Student: An aspartate on one of the target's helices meets an arginine, a histidine and a tyrosine from our antibody Fv. The target is a DUF739 family protein from Dysosmobacter.

Target: MKIPRYGKLSARLRELGLSQTDLAYALHLSPGAISQRMQGNTAWNIEEMYRTMELCRISPEEMHIYFPDPATQRGRRSA

Starting Fv: VH: DVQLQESGPGLVKPSQSLSLTCTVTGYSITSAFFSNWIRQFPGNKLEWMGYIDVSGSTYYNPSLKSRISITRDTSKNQFFLQLNSVTTEDTATYYCAIRDGYVEYWGQGTLVTVSA VL: DIVLTQSPTIMSVSPGEKVTLTCSASSSVSNRDMYWYQQKPGSSPKVWIYSASNLASGVPARFSGSGSGTSYSLTISSMEAEDAASYFCLQHGEYPPTFGGGTKLELK

Backbone model:
Amino acid sequence: MKIPRYGKLSARLRELGLSQTDLAYALHLSPGAISQRMQGNTAWNIEEMYRTMELCRISPEEMHIYFPDPATQRGRRSA
Amino acid sequence: DVQLQESGPGLVKPSQSLSLTCTVTGYSITSAFFSNWIRQFPGNKLEWMGYIDVSGSTYYNPSLKSRISITRDTSKNQFFLQLNSVTTEDTATYYCAIRDGYVEYWGQGTLVTVSA
Amino acid sequence: DIVLTQSPTIMSVSPGEKVTLTCSASSSVSNRDMYWYQQKPGSSPKVWIYSASNLASGVPARFSGSGSGTSYSLTISSMEAEDAASYFCLQHGEYPPTFGGGTKLELK
Repeated sequence: MKIPRYGKLSARLRELGLSQTDLAYALHLSPGAISQRMQGNTAWNIEEMYRTMELCRISPEEMHIYFPDPATQRGRRSA
Repeated sequence: DVQLQESGPGLVKPSQSLSLTCTVTGYSITSAFFSNWIRQFPGNKLEWMGYIDVSGSTYYNPSLKSRISITRDTSKNQFFLQLNSVTTEDTATYYCAIRDGYVEYWGQGTLVTVSA
Repeated sequence: DIVLTQSPTIMSVSPGEKVTLTCSASSSVSNRDMYWYQQKPGSSPKVWIYSASNLASGVPARFSGSGSGTSYSLTISSMEAEDAASYFCLQHGEYPPTFGGGTKLELK
């Protein structure tokens, strides 16, 4: 079973009472488009990431926790 | 204490615009996930109209299409509803509400009657 | 839009009786996204139950919520006079968020 790349973000949404659909419409994306991003099938652009962080009260210091670098998942340091 | 208060004209003529202000005290609207407008028709049916979010972005109920505009003034801690081209079917009690997680704060509502 | 149907529109209940209010959805809604509101005459709605089964702060323990998919309910184990109100379900799992038509709960 694959470990979800955005599992921490999913948990944060649940903690805050936000659905993926809430996020989709806040970003002016379809629910399908958000689902693809959450599954790791499509990339987040930087504007989408920053707006998500604002909605989810994620600080810049925490960005790597919620939007992990694929290389970090293989044990590489984040910069 | 968090309090929300709707204000604006209680009577609007058909084809004109309905404009309401929500004044928020005890809570910053820039901290609210969603600052919403909801209306309740005669007969008690509730309709979600739209929101302005923490970043200032808006989403509107498609049933209201281009008739609705929601804006805010963060320096006054207020957000606003404008509904254009009203008809008698827009007669309702209008509520503002803010959402922070699972907690919601609602105003007491203001009746707006659309009548010739 | 997801249509939420609440029946009956009015329910009269004697003190101490168990009350069950239902909310049926036209398509599946995640229970995380199903809310219940209580509204008393002359007041705005208040969140009563969030995410299908969690009581909002200050809600008496005699209230409970349950359900998933297209079928949700709010239960009062023993009716009290202060429970007389209108109850609305709301979903926000698909936009626009939509409310049920409400059930007015009256004390007999």

Tutor: That is Asp22. Numbering runs sequentially along each chain; binder residues carry HC or LC, for heavy or light chain, and all others are the target's. Every structure and binding outcome here is predicted, not measured.

Student: LC Glu94 grazes Thr21, while LC Tyr95 rests on Thr21 and Tyr25 and hydrogen-bonds to Asp22. Are LC glutamate 94 to asparagine and LC tyrosine 95 to phenylalanine likely to reinforce binding?

Tutor: No, they likely undermine it, and no reliable pose emerges. Losing the hydroxyl near Asp22 may matter, though either mutation could be responsible.

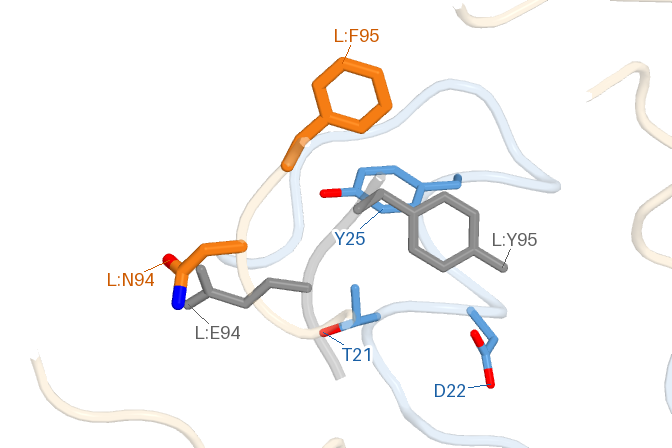
LC glutamate 94 to asparagine and tyrosine 95 to phenylalanine, with old side chains gray, new ones orange, and target Thr21, Asp22 and Tyr25 blue. Throughout, dashed lines are the polar contacts of just the one model drawn; a bond that most other predictions lack is treated as absent in the text.

Student: HC Tyr51 brushes Tyr25 and Ala26, and HC Gly101 brushes Leu16. Do HC tyrosine 51 to phenylalanine and HC glycine 101 to serine weaken binding?

Tutor: No, predicted binding looks unaffected. Phenylalanine keeps the light contacts, suggesting a dispensable hydroxyl. Serine packs against Leu16 and hydrogen-bonds to its backbone, without evident benefit. The start remains the running best.

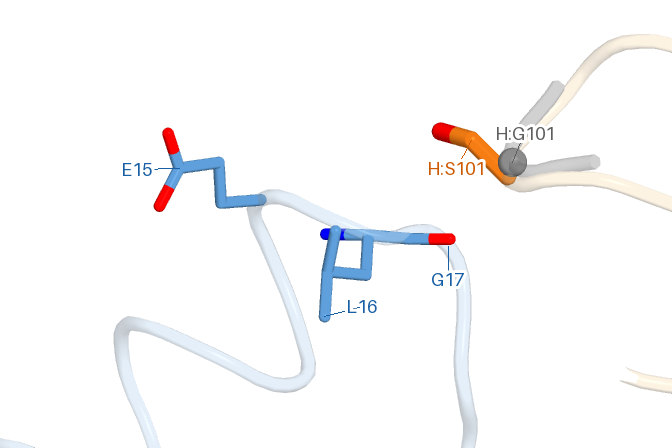
HC glycine 101 to serine, beside Glu15, Leu16 and Gly17.

Student: HC Ser57 hydrogen-bonds to Arg51. HC Arg99 forms a salt bridge with Asp22 and bonds to Gly17's backbone. Which way would HC serine 57 to leucine and HC arginine 99 to asparagine move binding?

Tutor: Sharply downward in the prediction, with no dependable pose. Leucine's side chain cannot hydrogen-bond and asparagine is short and neutral, so both polar anchors are probably lost.

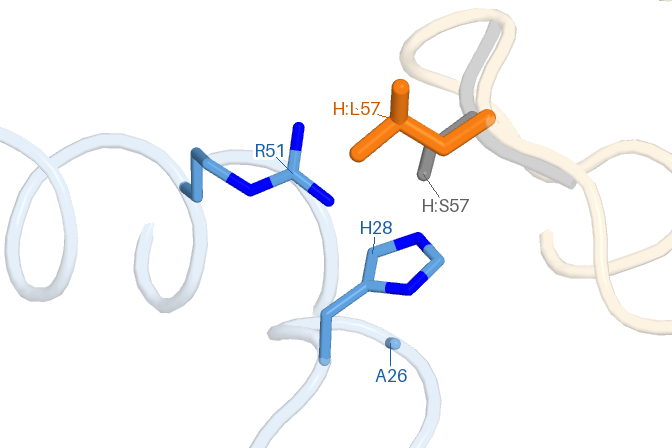
HC serine 57 to leucine, beside Ala26, His28 and Arg51.

Student: HC Phe33 lies against Leu16, Leu18 and Arg57. HC Tyr102 covers Gly17 and bonds to Arg14's backbone. How do HC phenylalanine 33 to tyrosine and HC tyrosine 102 to leucine change affinity?

Tutor: They lower predicted affinity and leave the pose uncertain. The added hydroxyl may crowd the leucines, or Gly17 may miss the flat ring.

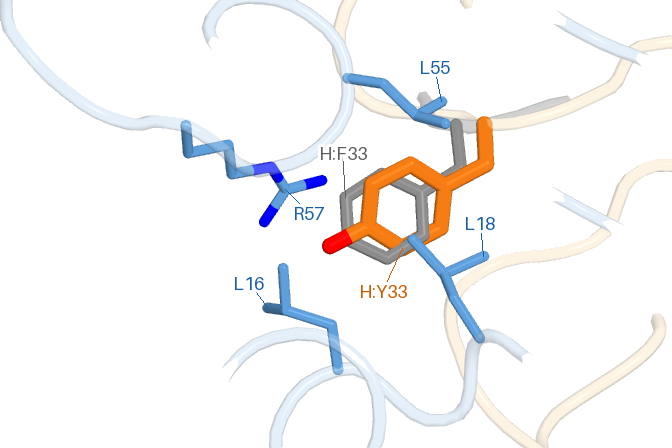
HC phenylalanine 33 to tyrosine, among Leu16, Leu18, Leu55 and Arg57.

Student: HC Ser57 bonds to Arg51, and HC Tyr59 leans on Tyr25. Is binding likely to be reinforced by HC serine 57 to aspartate and HC tyrosine 59 to asparagine?

Tutor: Yes, the prediction improves. Aspartate makes a salt bridge with Arg51, asparagine bonds to Tyr25's backbone, and both bond to His28. HC Ser55 also gains a bond to Glu54. Matching charges and hydrogen bonds plausibly explain it, and both mutations enter the running best.

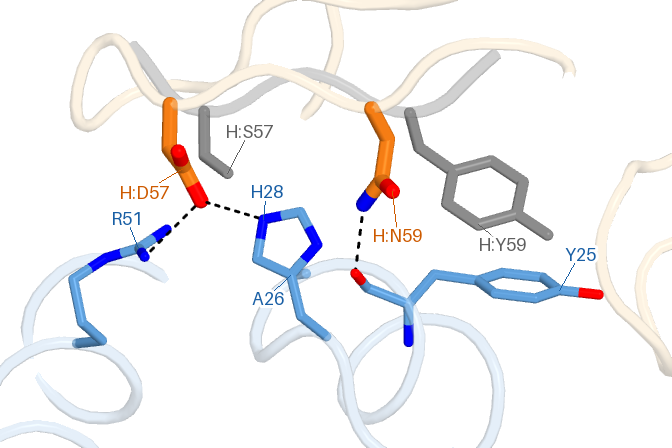
HC serine 57 to aspartate and tyrosine 59 to asparagine, beside Tyr25, His28 and Arg51.

Student: HC Tyr51 now skims Asp22, Tyr25 and Ala26, and LC Arg32 presses on Arg14. Do HC tyrosine 51 to glutamine and LC arginine 32 to glutamine weaken binding?

Tutor: Yes, greatly, in the model. HC Gln51 has no stable contact, and LC Gln32 only skims the target around Arg14. HC Phe33 trades Leu16 and Arg57 for Leu55, and HC Phe34 leaves Leu18. The lost ring may have supported neighboring loops.

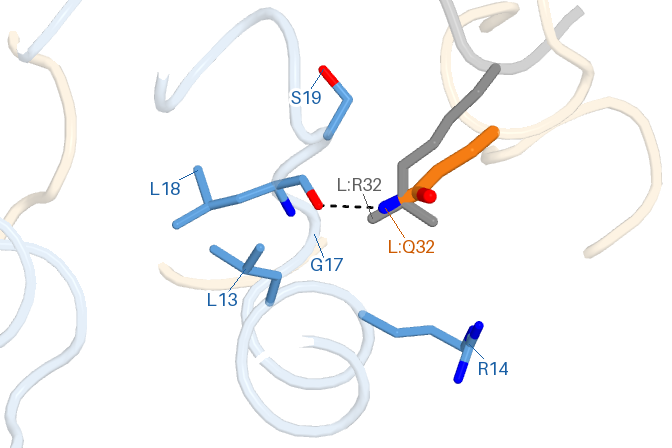
LC arginine 32 to glutamine, near Arg14, Leu18 and Ser19.

Student: HC Arg99 holds Gly17 and Asp22, while HC Gly101 hardly reaches Leu16. Where would HC arginine 99 to lysine and HC glycine 101 to phenylalanine move binding?

Tutor: Downward, by prediction, despite new contacts with Leu16 and Tyr25. Lysine keeps the Gly17 bond but loses the salt bridge, and HC Asp53 and HC Ser55 release Arg51. Spanning Gly17 and Asp22 may take arginine's forked tip.

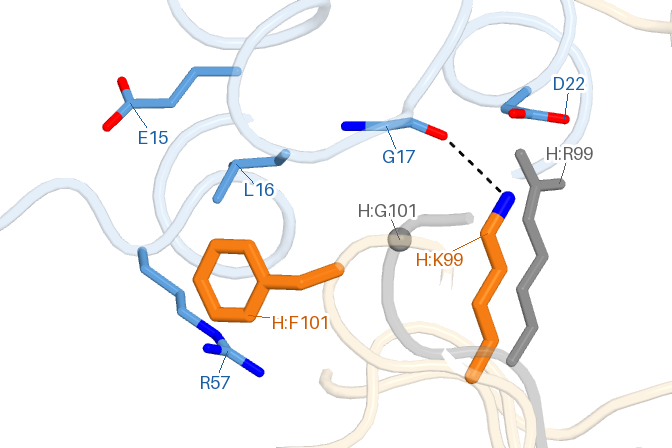
HC arginine 99 to lysine and glycine 101 to phenylalanine, near Leu16, Gly17 and Asp22.

Student: HC Phe33 touches Leu16, Leu18 and Arg57, and LC Tyr95 sits on Tyr25. How do HC phenylalanine 33 to leucine and LC tyrosine 95 to leucine change affinity?

Tutor: They probably lower it. LC Leu95 stays on Tyr25 and adds a backbone hydrogen bond, but HC Leu33 retains only Leu18, and LC Arg32 slips off Arg14. A ring may cover the leucine patch better.

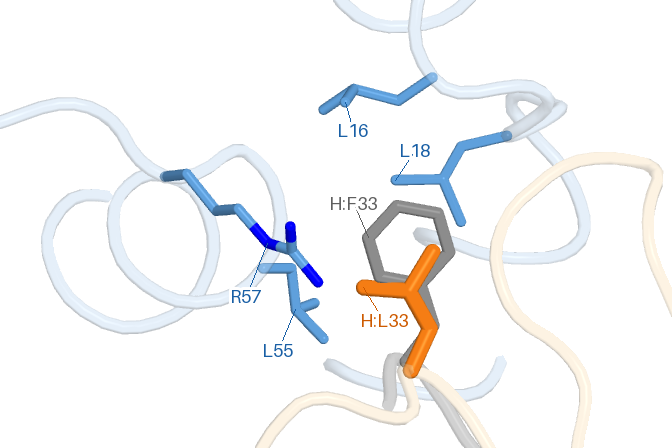
HC phenylalanine 33 to leucine, among Leu16, Leu18, Leu55 and Arg57.

Student: With HC Phe33 on that patch and LC His92 bonded to Asp22, are HC phenylalanine 33 to asparagine and LC histidine 92 to tyrosine likely to reinforce binding?

Tutor: No, they likely undermine it. Asparagine touches Leu18 and bonds to Leu55's backbone, but misses Leu16 and Arg57. Tyrosine, perhaps too bulky, loses the Asp22 bond.

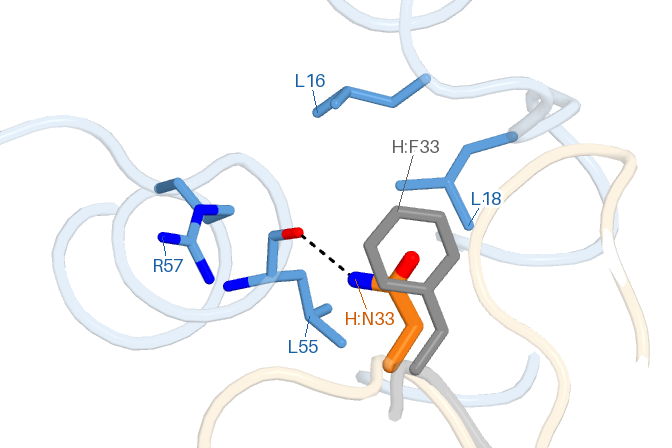
HC phenylalanine 33 to asparagine, among Leu16, Leu18, Leu55 and Arg57.

Student: Given HC Phe33 on the leucines and HC Tyr51 just reaching the Tyr25 helix, do HC phenylalanine 33 to tyrosine and HC tyrosine 51 to asparagine weaken binding?

Tutor: Yes, predicted binding falls steeply, without a credible pose. This echoes the earlier designs with HC Tyr33 or without a ring at HC 51, but isolates neither.

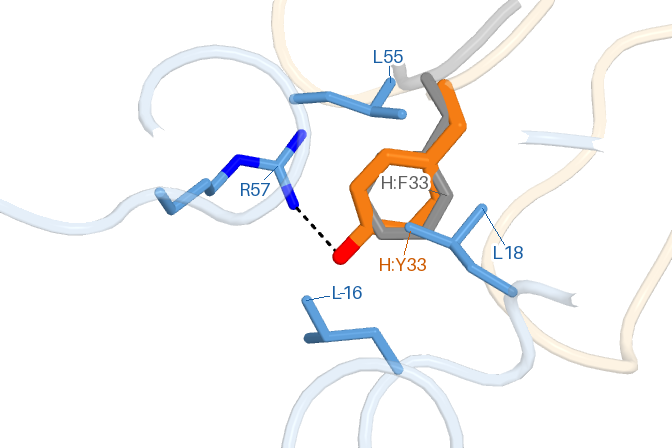
HC phenylalanine 33 to tyrosine, facing Leu16, Leu18, Leu55 and Arg57.

Student: HC Val54 nestles against Glu54 and Leu55, and LC His92 bonds to Asp22. Which way would HC valine 54 to asparagine and LC histidine 92 to lysine move binding?

Tutor: Neither way; the prediction stays about level. Lysine forms a salt bridge with Asp22, while asparagine keeps only Leu55 and HC Ser55 loses its Glu54 bond. Gains and losses may cancel, and the running best stands.

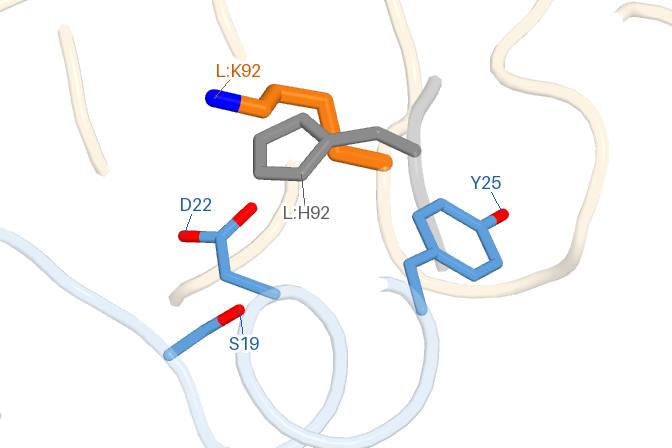
LC histidine 92 to lysine, near Ser19, Asp22 and Tyr25.

Student: HC Arg99 grips Gly17 and Asp22, and LC Glu94 grazes Thr21. How do HC arginine 99 to glutamate and LC glutamate 94 to valine change affinity?

Tutor: Expected affinity drops greatly, and no trustworthy pose appears. Glutamate would face Asp22 with the same charge, so repulsion is a likely contributor.

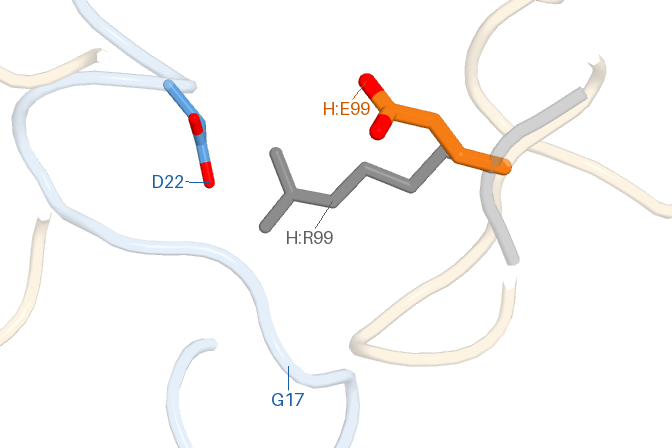
HC arginine 99 to glutamate, overlaid on the earlier design's pose near Gly17 and Asp22.

Student: HC Phe33 contacts Leu16, Leu18 and Arg57, and LC Gly93 scarcely meets Thr21. Are HC phenylalanine 33 to histidine and LC glycine 93 to tyrosine likely to reinforce binding?

Tutor: Yes, the predicted gain is large. Histidine packs against Leu16, Leu18 and Leu55, and tyrosine against Thr21. Better packing seemingly outweighs lost polar links from HC Asp53 and HC Ser55, and LC Asp33's approach to Asp22. The pair shares the credit and joins the running best.

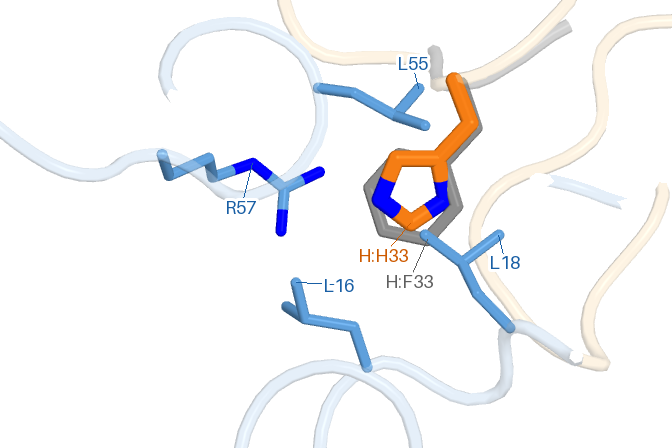
HC phenylalanine 33 to histidine, among Leu16, Leu18, Leu55 and Arg57.

Student: HC Tyr51 brushes Tyr25 and Ala26, and HC Tyr102 covers Gly17. Do HC tyrosine 51 to phenylalanine and HC tyrosine 102 to tryptophan weaken binding?

Tutor: Yes, in the model. Both keep their contacts, but HC Phe34 leaves Leu18. Since HC Phe51 seemed tolerated earlier, tryptophan's bulk is the likelier cause.

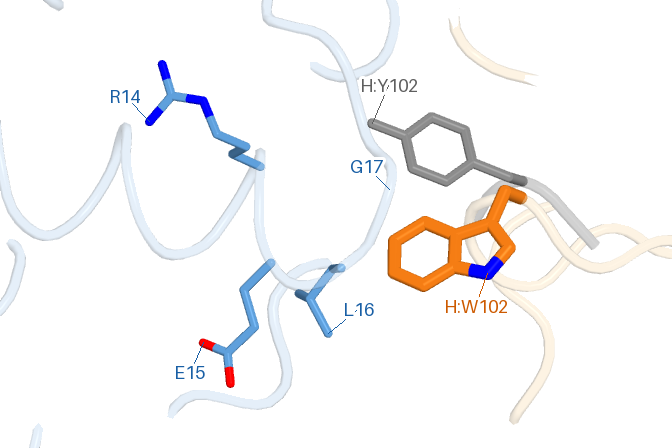
HC tyrosine 102 to tryptophan, beside Arg14, Leu16 and Gly17.

Student: HC His33 touches Leu16, Leu18 and Leu55, and LC His92 bonds to Asp22. Where would HC histidine 33 to asparagine and LC histidine 92 to tyrosine move binding?

Tutor: Far downward, by prediction, with no settled pose. As before, these residues probably sacrifice both leucine packing and the Asp22 bond.

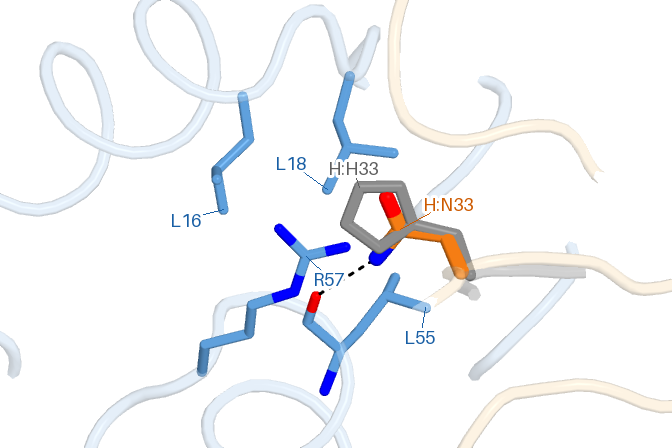
HC histidine 33 to asparagine, among Leu16, Leu18, Leu55 and Arg57.

Student: HC Tyr102 lies on Gly17, and LC Asp33 bonds to Ser19 and Thr21, close to Asp22's like charge. How do HC tyrosine 102 to proline and LC aspartate 33 to threonine change affinity?

Tutor: Predicted affinity falls markedly, and the pose is unresolved. Proline may distort the loop, while threonine may forfeit those bonds.

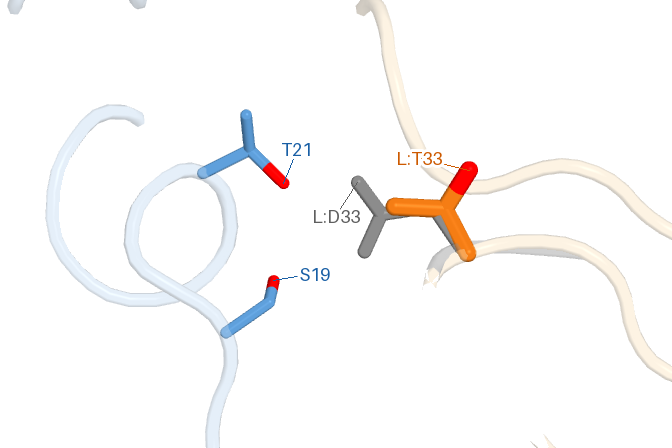
LC aspartate 33 to threonine, overlaid on the earlier design's pose near Ser19 and Thr21.

Student: Which design is best overall?

Tutor: The one with HC His33, HC Asp57, HC Asn59 and LC Tyr93. It has a confidently modeled interface and far better predicted binding than the start.

Final Fv: VH: DVQLQESGPGLVKPSQSLSLTCTVTGYSITSAHFSNWIRQFPGNKLEWMGYIDVSGDTNYNPSLKSRISITRDTSKNQFFLQLNSVTTEDTATYYCAIRDGYVEYWGQGTLVTVSA VL: DIVLTQSPTIMSVSPGEKVTLTCSASSSVSNRDMYWYQQKPGSSPKVWIYSASNLASGVPARFSGSGSGTSYSLTISSMEAEDAASYFCLQHYEYPPTFGGGTKLELK

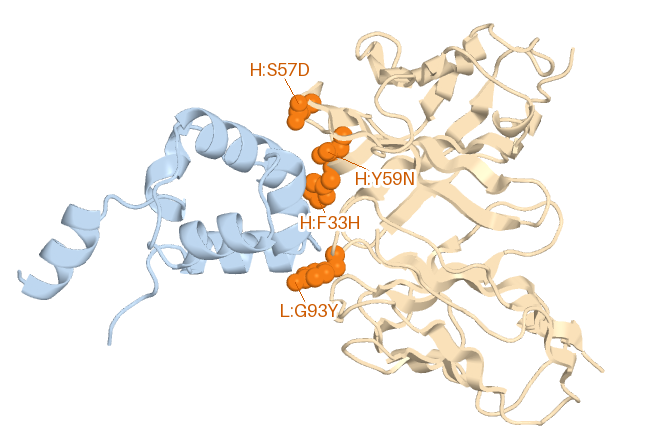
The final complex, with target pale blue, binder pale orange and mutated side chains as orange spheres.

Student: What does this target want from a binder?

Tutor: With mutations always paired, single-position preferences are inferences. The predictions favor arginine at HC 99 and histidine or lysine at LC 92 for Asp22, and a compact ring, especially histidine, at HC 33 for the leucine patch. They favor aspartate at HC 57 for Arg51 and His28, asparagine at HC 59 for Tyr25's backbone, and tyrosines at LC 93, LC 95 and HC 102 over Thr21, Tyr25 and Gly17. HC Asp100 pairs with Arg57, though that is untested. They disfavor replacing HC Arg99 or HC Tyr102, removing the ring at HC 51, and putting tyrosine at HC 33 or LC 92.